Antibody variants against (S)-ureidoglycine aminohydrolase cupin domain-containing protein

The target is the (S)-ureidoglycine aminohydrolase cupin domain-containing protein from Pseudomonadota: MSARYVKPLSTDGVLAGVAGGTPQEILLSGSGSTVTWPFLSAANGSVSCGIWESAPFSKFKTHPDEMEFCYVIEGTVKLTDKAGNCSTFQAGDAFIVEPGFDGIWESVTAVRKYFVIAKCEPAA

The starting antibody Fv, numbered sequentially along each chain, is: VH: QVQLVQSGAEVKKPGSSVKVSCKASGYNFSLAITHWVRQAPGQGLEWIGYIFPLLGRLEYNQKFKDKATITADESTNTAYMELSSLRSEDTAVYYCARLDERSSYWGQGTLVTVSS VL: DIQMTQSPSTLSASVGDRVTITCSASSSVKDLHWYQQKPGKAPKLLIYTVFFLGSGVPARFSGSGSGTEFTLTISSLQPDDFATYYCHQSGSNPSTFGQGTKVEVK

Predicted structure:
Amino acid sequence: MSARYVKPLSTDGVLAGVAGGTPQEILLSGSGSTVTWPFLSAANGSVSCGIWESAPFSKFKTHPDEMEFCYVIEGTVKLTDKAGNCSTFQAGDAFIVEPGFDGIWESVTAVRKYFVIAKCEPAA
Amino acid sequence: QVQLVQSGAEVKKPGSSVKVSCKASGYNFSLAITHWVRQAPGQGLEWIGYIFPLLGRLEYNQKFKDKATITADESTNTAYMELSSLRSEDTAVYYCARLDERSSYWGQGTLVTVSS
Amino acid sequence: DIQMTQSPSTLSASVGDRVTITCSASSSVKDLHWYQQKPGKAPKLLIYTVFFLGSGVPARFSGSGSGTEFTLTISSLQPDDFATYYCHQSGSNPSTFGQGTKVEVK
Repeated sequence: MSARYVKPLSTDGVLAGVAGGTPQEILLSGSGSTVTWPFLSAANGSVSCGIWESAPFSKFKTHPDEMEFCYVIEGTVKLTDKAGNCSTFQAGDAFIVEPGFDGIWESVTAVRKYFVIAKCEPAA
Repeated sequence: QVQLVQSGAEVKKPGSSVKVSCKASGYNFSLAITHWVRQAPGQGLEWIGYIFPLLGRLEYNQKFKDKATITADESTNTAYMELSSLRSEDTAVYYCARLDERSSYWGQGTLVTVSS
Repeated sequence: DIQMTQSPSTLSASVGDRVTITCSASSSVKDLHWYQQKPGKAPKLLIYTVFFLGSGVPARFSGSGSGTEFTLTISSLQPDDFATYYCHQSGSNPSTFGQGTKVEVK
């Protein structure tokens, strides 16, 4: 067992992750099949954290009042904002999706990432 | 702030139609998916369909395909649902909702009562 | 269509009780959510993607499960928790809700 209050973000020795999908309303290409390992859900739902995997796919992605930190463990991800600006990230890269993002998430390959999603206070 | 405001309650006779409106504010309506859900008195929730203006995507629960018509007016940020050939079993509260992956925002509901 | 069956339909409980509600799907479900609804109000998202708390949802709520069997747990029932709870799948068209579980005062 890990020390109290310190948890490794690792799938080693952990039961299989939870198979998930992508709502058909936002699915653009691919199956949208995912696997999630939830490691934290804290602050009355304001913070969630874990490991996520997907097959190759794309979806519409919205962040009206949340930030998301991503660290790509494996694969290639492309994000395209509503103005058409593209950013591509590969294994070893980290990035932040800021509140107000509306655009496309593409797992160009199968992808594994660490994620932290945090609720941000909306502008008054 | 995200807000959906629905039109007021309606009392209708069998065979008539009704059009419920859902005015959105506080977000980009065209980039969001608006769902319609109904709840008959004392019953559970039942999904009717959705509209996604950006992608021109519109889907119905097959049960409601010949009953409901969902539209949107992007210039007024308003979604609509029209129910045709009303019958007493169509009596319900009808909700519009923006259902994101990690959050939901609901209108206050519109009671449609169908009685002679 | 994927049918979602909740158990129990009604549950009588006291403040402080541990409450467990189950949701059984007729076939495998990937996007499972839980909603709370109080009389005369719209539903409120409680749990998304099986495990994660919705905004403003206290930690006494938790979700678990996979495949066809899912559970919502309230670790210590509070007065604010007397309500009806619905499971909801959105991964298959049509999206479907369970019939609801009413949690009421014992």

All structures and outcomes here are computed predictions, not measurements.

What does heavy-chain Tyr105Lys do to the starting design, the first template?

Prediction: It is expected to impair binding severely. The CDR-H3 tyrosine has no steady target contact, and the lysine mutant cannot be placed reliably, so contacts do not explain the loss.

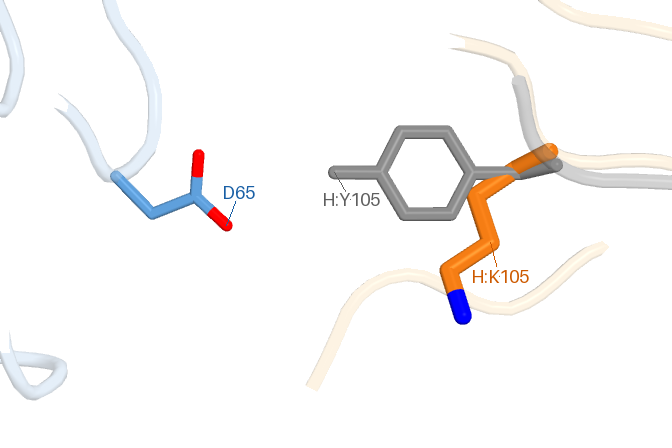
Heavy-chain Tyr105Lys is shown with target Asp65, with the old side chain gray, the new one orange and the target blue. Here and below, any dashes link polar atoms that lie close in one sampled model; the discussion ignores those that don't recur across predictions.

How does heavy-chain Leu54Lys, in CDR-H2, compare?

Prediction: Modelled binding is about the same, and the template stays. Leucine has no lasting contact, whereas lysine forms a salt bridge with target Asp102. It also approaches target Lys82, whose like charge may cancel the benefit.

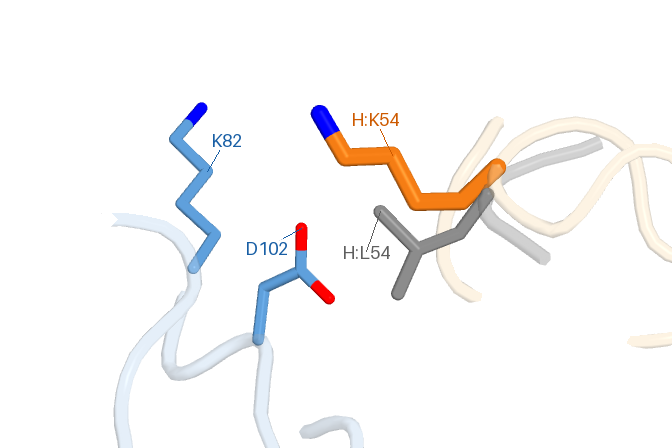
Heavy-chain Leu54Lys appears with target Lys82 and Asp102, the old binder laid onto the new pose.

What about the neighboring edit, heavy-chain Leu55Phe?

Prediction: This mutant is a far poorer predicted binder. Leucine makes no consistent contact, and the mutant's pose is uncertain. The ring may be too bulky, but no contact shows this.

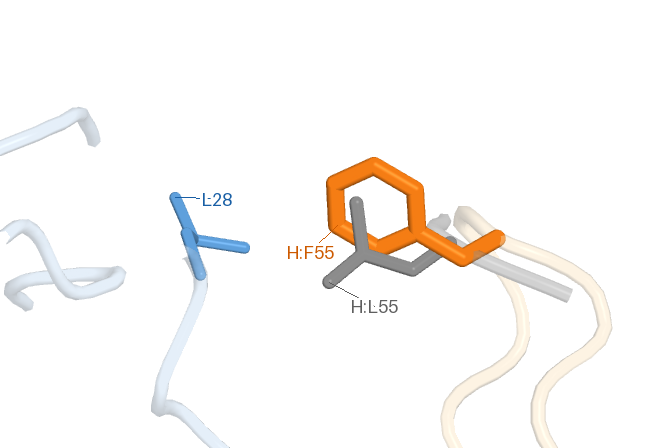
Heavy-chain Leu55Phe is overlaid on the template's pose with target Leu28.

What follows from heavy-chain His35Gln, in CDR-H1?

Prediction: The edit is predicted to destabilize the complex greatly. Histidine only grazes target Glu25, and glutamine yields no dependable pose. The ring may help shape the binding site.

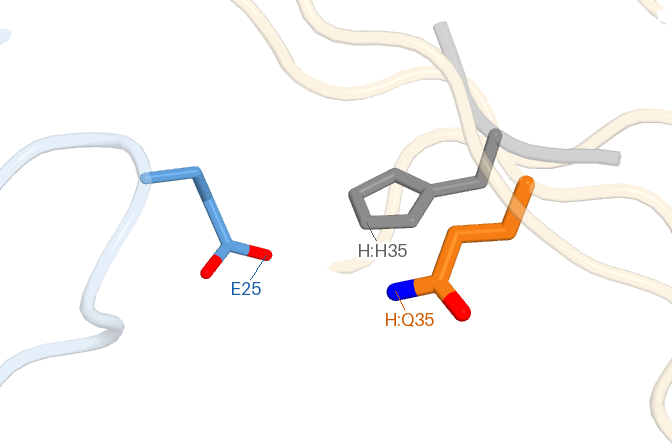
Heavy-chain His35Gln is drawn with target Glu25.

How does heavy-chain Tyr50Asn fare with light-chain Phe52Gly/Leu53Thr/Ser92Tyr?

Prediction: The combination is expected to impair binding sharply. In the template, heavy-chain Tyr50 rests against target Glu25, and light-chain Phe52 against target Thr36 and Pro38. Light-chain Leu53 has no steady partner, and light-chain Ser92 brushes target Gln24. The mutant cannot be confidently placed. Losing two aromatic contacts is a plausible cause, though no edit is isolated.

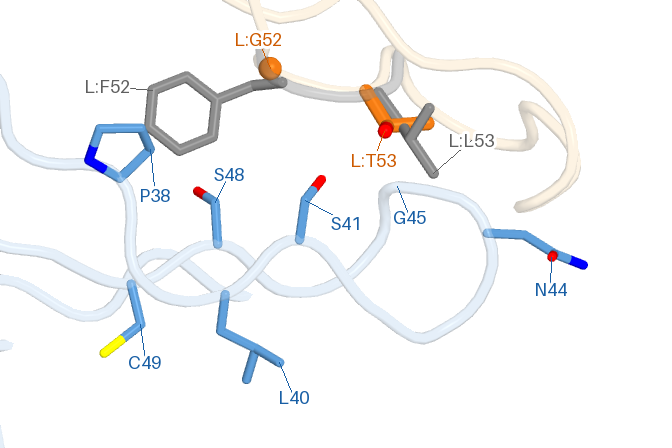
Light-chain Phe52Gly/Leu53Thr is overlaid on the template's pose with target residues including Pro38, Ser41 and Ser48.

What is the effect of light-chain Gly54Leu, in CDR-L2?

Prediction: A much poorer predicted binder results. Glycine has no regular target contact, and the mutant's placement is unresolved. The loop may need glycine's small size or backbone freedom.

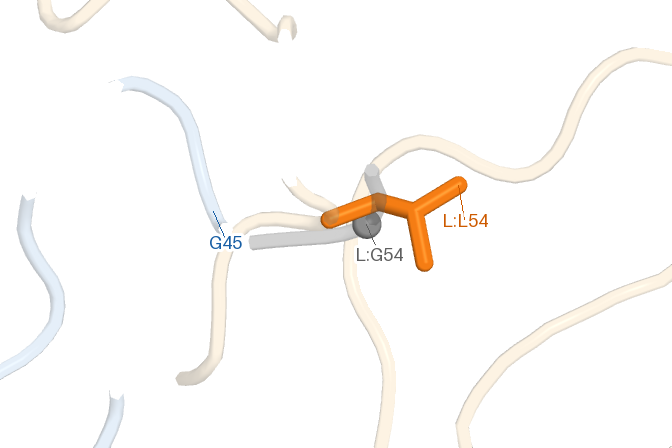
Light-chain Gly54Leu is laid onto the template's pose with target Gly45.

What happens with heavy-chain Ile33Val, in CDR-H1?

Prediction: The edit is predicted to improve binding greatly, and this mutant becomes the template. Both side chains lie against target Glu25, but valine is one carbon smaller. Elsewhere, heavy-chain Leu55 now meets target Leu28 and heavy-chain Tyr105 hydrogen-bonds to target Asp65, although heavy-chain Arg102 nears the like-charged target Lys61. The smaller residue may let the surrounding loops settle closer.

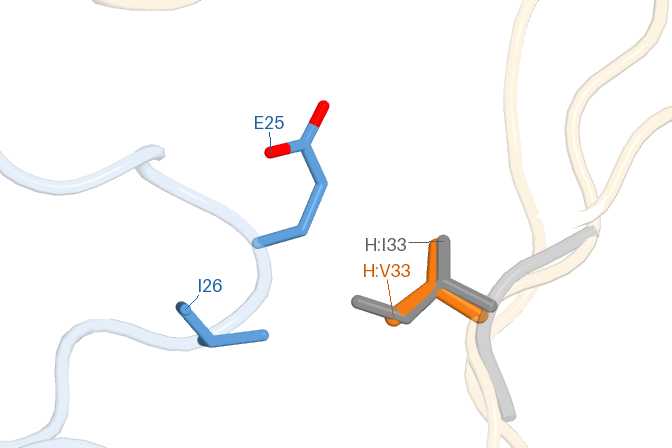
Heavy-chain Ile33Val is shown with target Glu25 and Ile26.

What comes of heavy-chain Leu31Glu/Leu54Ile with light-chain Tyr48His/Ser90Leu?

Prediction: Together they are predicted to destabilize the complex strongly. In the template, both heavy-chain leucines touch target Phe60, and heavy-chain Leu31 also meets target Asp102. The mutant adopts a different pose, with both replacements against target Ala55 and Pro56. Light-chain position 48 loses its hydrogen bond to target Ser48, while light-chain position 90 makes only glancing contacts either way. Glutamate may be repelled by target Asp102, but the four edits cannot be separated.

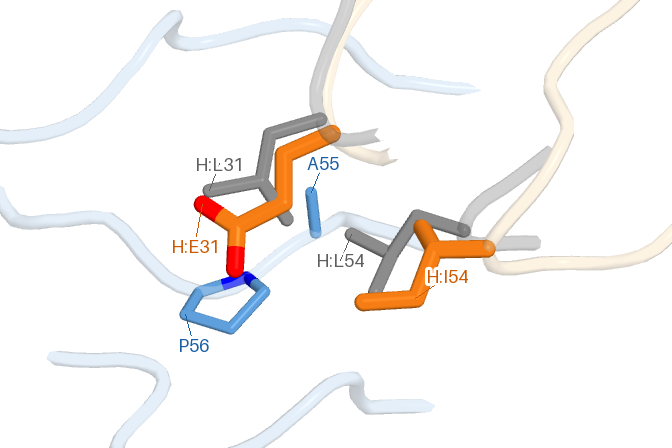
Heavy-chain Leu31Glu/Leu54Ile appears with target Ala55 and Pro56, the old binder laid onto the new pose.

How does heavy-chain Tyr50Trp, in CDR-H2, perform?

Prediction: It is a far poorer predicted binder. Either ring lies against target Glu25. However, heavy-chain His35 switches from packing to hydrogen bonding with that glutamate, heavy-chain Leu55 moves from target Leu28 to Phe60, and light-chain Lys30 loses its packing against target Gly21. The larger ring may shift the whole fit.

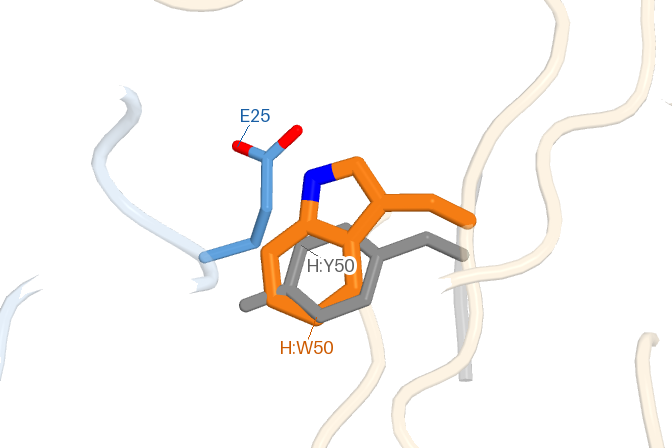
Heavy-chain Tyr50Trp is drawn with target Glu25.

What does light-chain Gly91Val do in CDR-L3?

Prediction: It is predicted to stabilize the complex and is carried forward. Glycine has no steady contact, while valine reaches target Gly21 and Thr22. Light-chain Lys30 and Asp31 gain packing against target Ala19 and Gly20, respectively, though heavy-chain Glu101 leaves target Pro23. Valine probably fills space beside this run of small target residues.

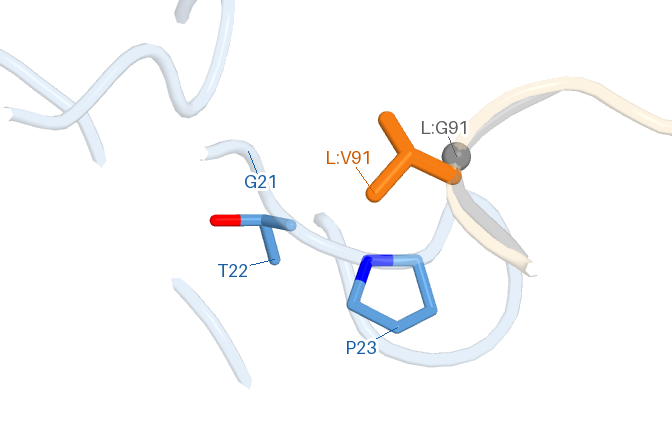
Light-chain Gly91Val is shown with target Gly21, Thr22 and Pro23.

Where does heavy-chain Leu31Tyr rank against this template?

Prediction: Computed binding is essentially unchanged, so leucine stays. Tyrosine keeps the contacts with target Phe60 and Asp102 and adds target Lys82. Losses elsewhere, including the hydrogen bond from heavy-chain Arg102 to target His63, may offset the gains.

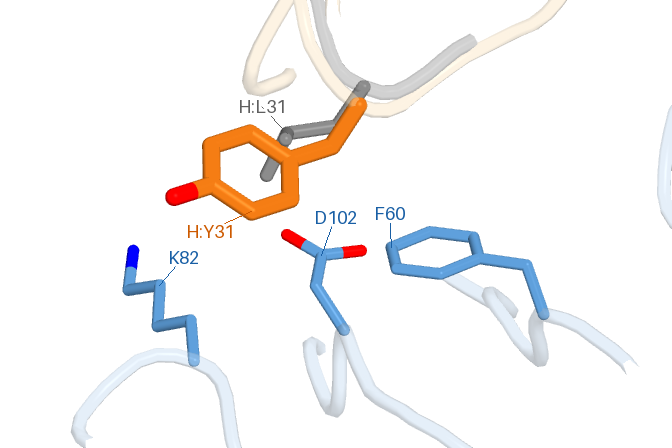
Heavy-chain Leu31Tyr appears with target Phe60, Lys82 and Asp102.

What results from heavy-chain Arg98Trp/Tyr105Arg with light-chain Tyr48His/Phe52Gln?

Prediction: This set is expected to impair binding greatly. In CDR-H3, tryptophan keeps contact with target Pro64 but loses the hydrogen bond to target Thr62, while Arg105 replaces a hydrogen bond to target Asp65 with a salt bridge. Light-chain His48 loses the bond to target Ser48. Light-chain Gln52 merely skims target Thr36, where phenylalanine covers Thr36, Pro38 and Ser48. The combined losses seem to outweigh the new charge pair.

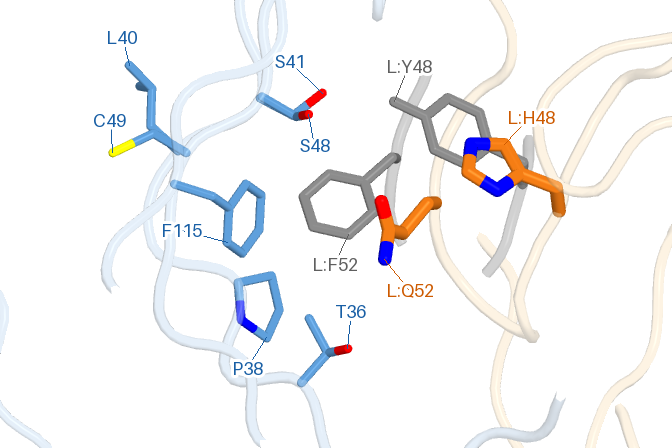
Light-chain Tyr48His/Phe52Gln is drawn with target residues including Thr36, Pro38 and Ser48.

How does light-chain Phe51Trp/Ser90Asn/Ser92Asp/Asn93Lys compare?

Prediction: The mutant is a better predicted binder and becomes the template. In CDR-L2, tryptophan keeps target Pro38 and trades target Val18 for Leu40 and Ser41. The three CDR-L3 positions go from faint or absent contacts to polar ones: Asn90 hydrogen-bonds to target Glu25, Asp92 hydrogen-bonds to target Gln24, and Lys93 lies along that glutamine while forming a salt bridge with the glutamate. The broader ring and the polar pairing may both help, but their shares are unknown.

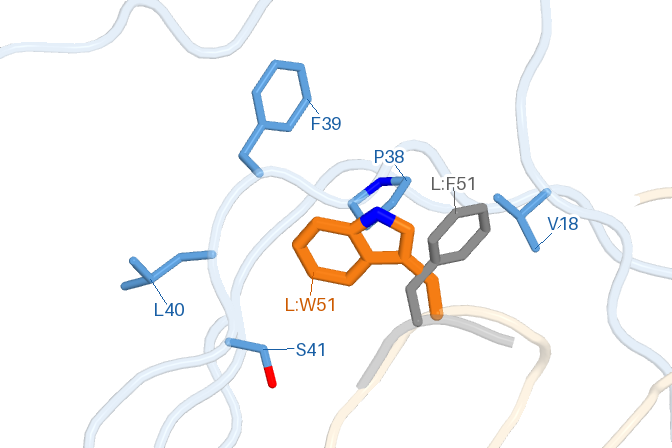
Light-chain Phe51Trp is shown with target Val18, Pro38, Phe39, Leu40 and Ser41.

What happens with light-chain Asp92Asn?

Prediction: Expected binding stays about level, and aspartate is retained. The hydrogen bond to target Gln24 fades to a light touch, and light-chain Lys30 exchanges backbone bonds to target Gly20 and Gly21 for packing. Neither the aspartate's charge nor its hydrogen bond appears essential.

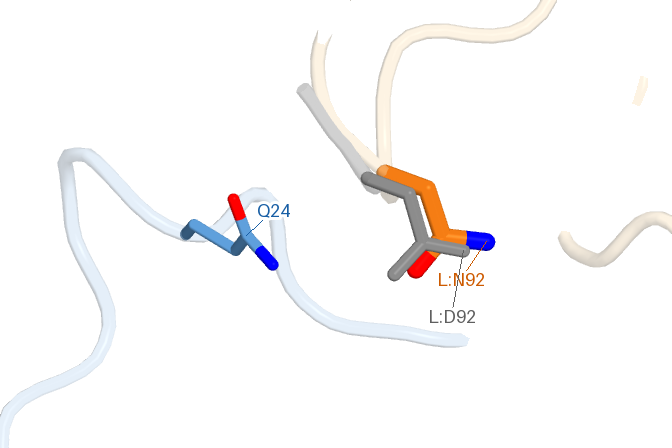
Light-chain Asp92Asn appears with target Gln24.

How does heavy-chain Phe52Met/Ser103Arg fare with light-chain Phe52Leu/Lys93Arg?

Prediction: These edits are predicted to destabilize the complex severely. Heavy-chain Met52 keeps target Phe60 but loses Ile26. Light-chain Leu52 keeps target Pro38 but loses Thr36, Ser48 and Phe115. Replacing a scarcely engaged serine, heavy-chain Arg103 forms salt bridges with target Asp65 and Glu66 but sits against the like-charged target Lys119. Light-chain Arg93 preserves the bridge to target Glu25. Reduced aromatic packing may be responsible, though no edit is tested alone.

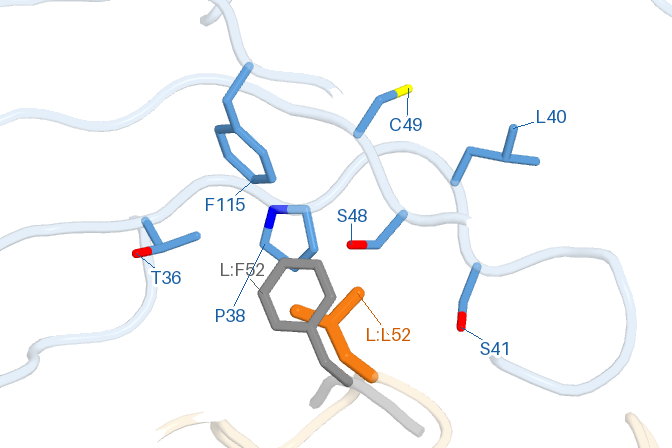
Light-chain Phe52Leu is drawn with target residues including Thr36, Pro38, Ser48 and Phe115.

The best design overall, a far better predicted binder than the start, carries heavy-chain Ile33Val and light-chain Phe51Trp/Ser90Asn/Gly91Val/Ser92Asp/Asn93Lys: VH: QVQLVQSGAEVKKPGSSVKVSCKASGYNFSLAVTHWVRQAPGQGLEWIGYIFPLLGRLEYNQKFKDKATITADESTNTAYMELSSLRSEDTAVYYCARLDERSSYWGQGTLVTVSS VL: DIQMTQSPSTLSASVGDRVTITCSASSSVKDLHWYQQKPGKAPKLLIYTVWFLGSGVPARFSGSGSGTEFTLTISSLQPDDFATYYCHQNVDKPSTFGQGTKVEVK

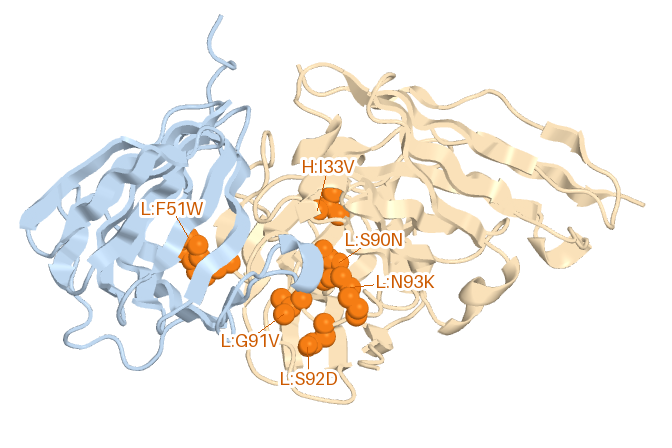
The final complex shows the target in pale blue and the binder in pale orange, with side chains that differ from the start as orange spheres.

The predictions favor a closely fitted site around target Glu25: compact valine at heavy-chain 33, histidine at 35 and tyrosine at 50, joined by the polar light-chain Asn90 and positive Lys93, which are supported only as part of a group. Beside target Gly21 and Thr22, they prefer valine to glycine at light-chain 91.

They also favor designs with aromatic rings at light-chain 51 and 52, over target Pro38, and at heavy-chain 52, against target Ile26 and Phe60. CDR-H3 supplies polar partners, pairing Arg98, Glu101, Arg102 and Tyr105 with target Thr62, Lys59, Glu66 and Asp65, respectively. Heavy-chain 31 accepts leucine or tyrosine, and light-chain 92 aspartate or asparagine.

The predictions disfavor extra bulk at heavy-chain 33, 50 and 55 or light-chain 54, glutamine at heavy-chain 35, lysine at heavy-chain 105, and combinations that add salt bridges while giving up aromatic packing.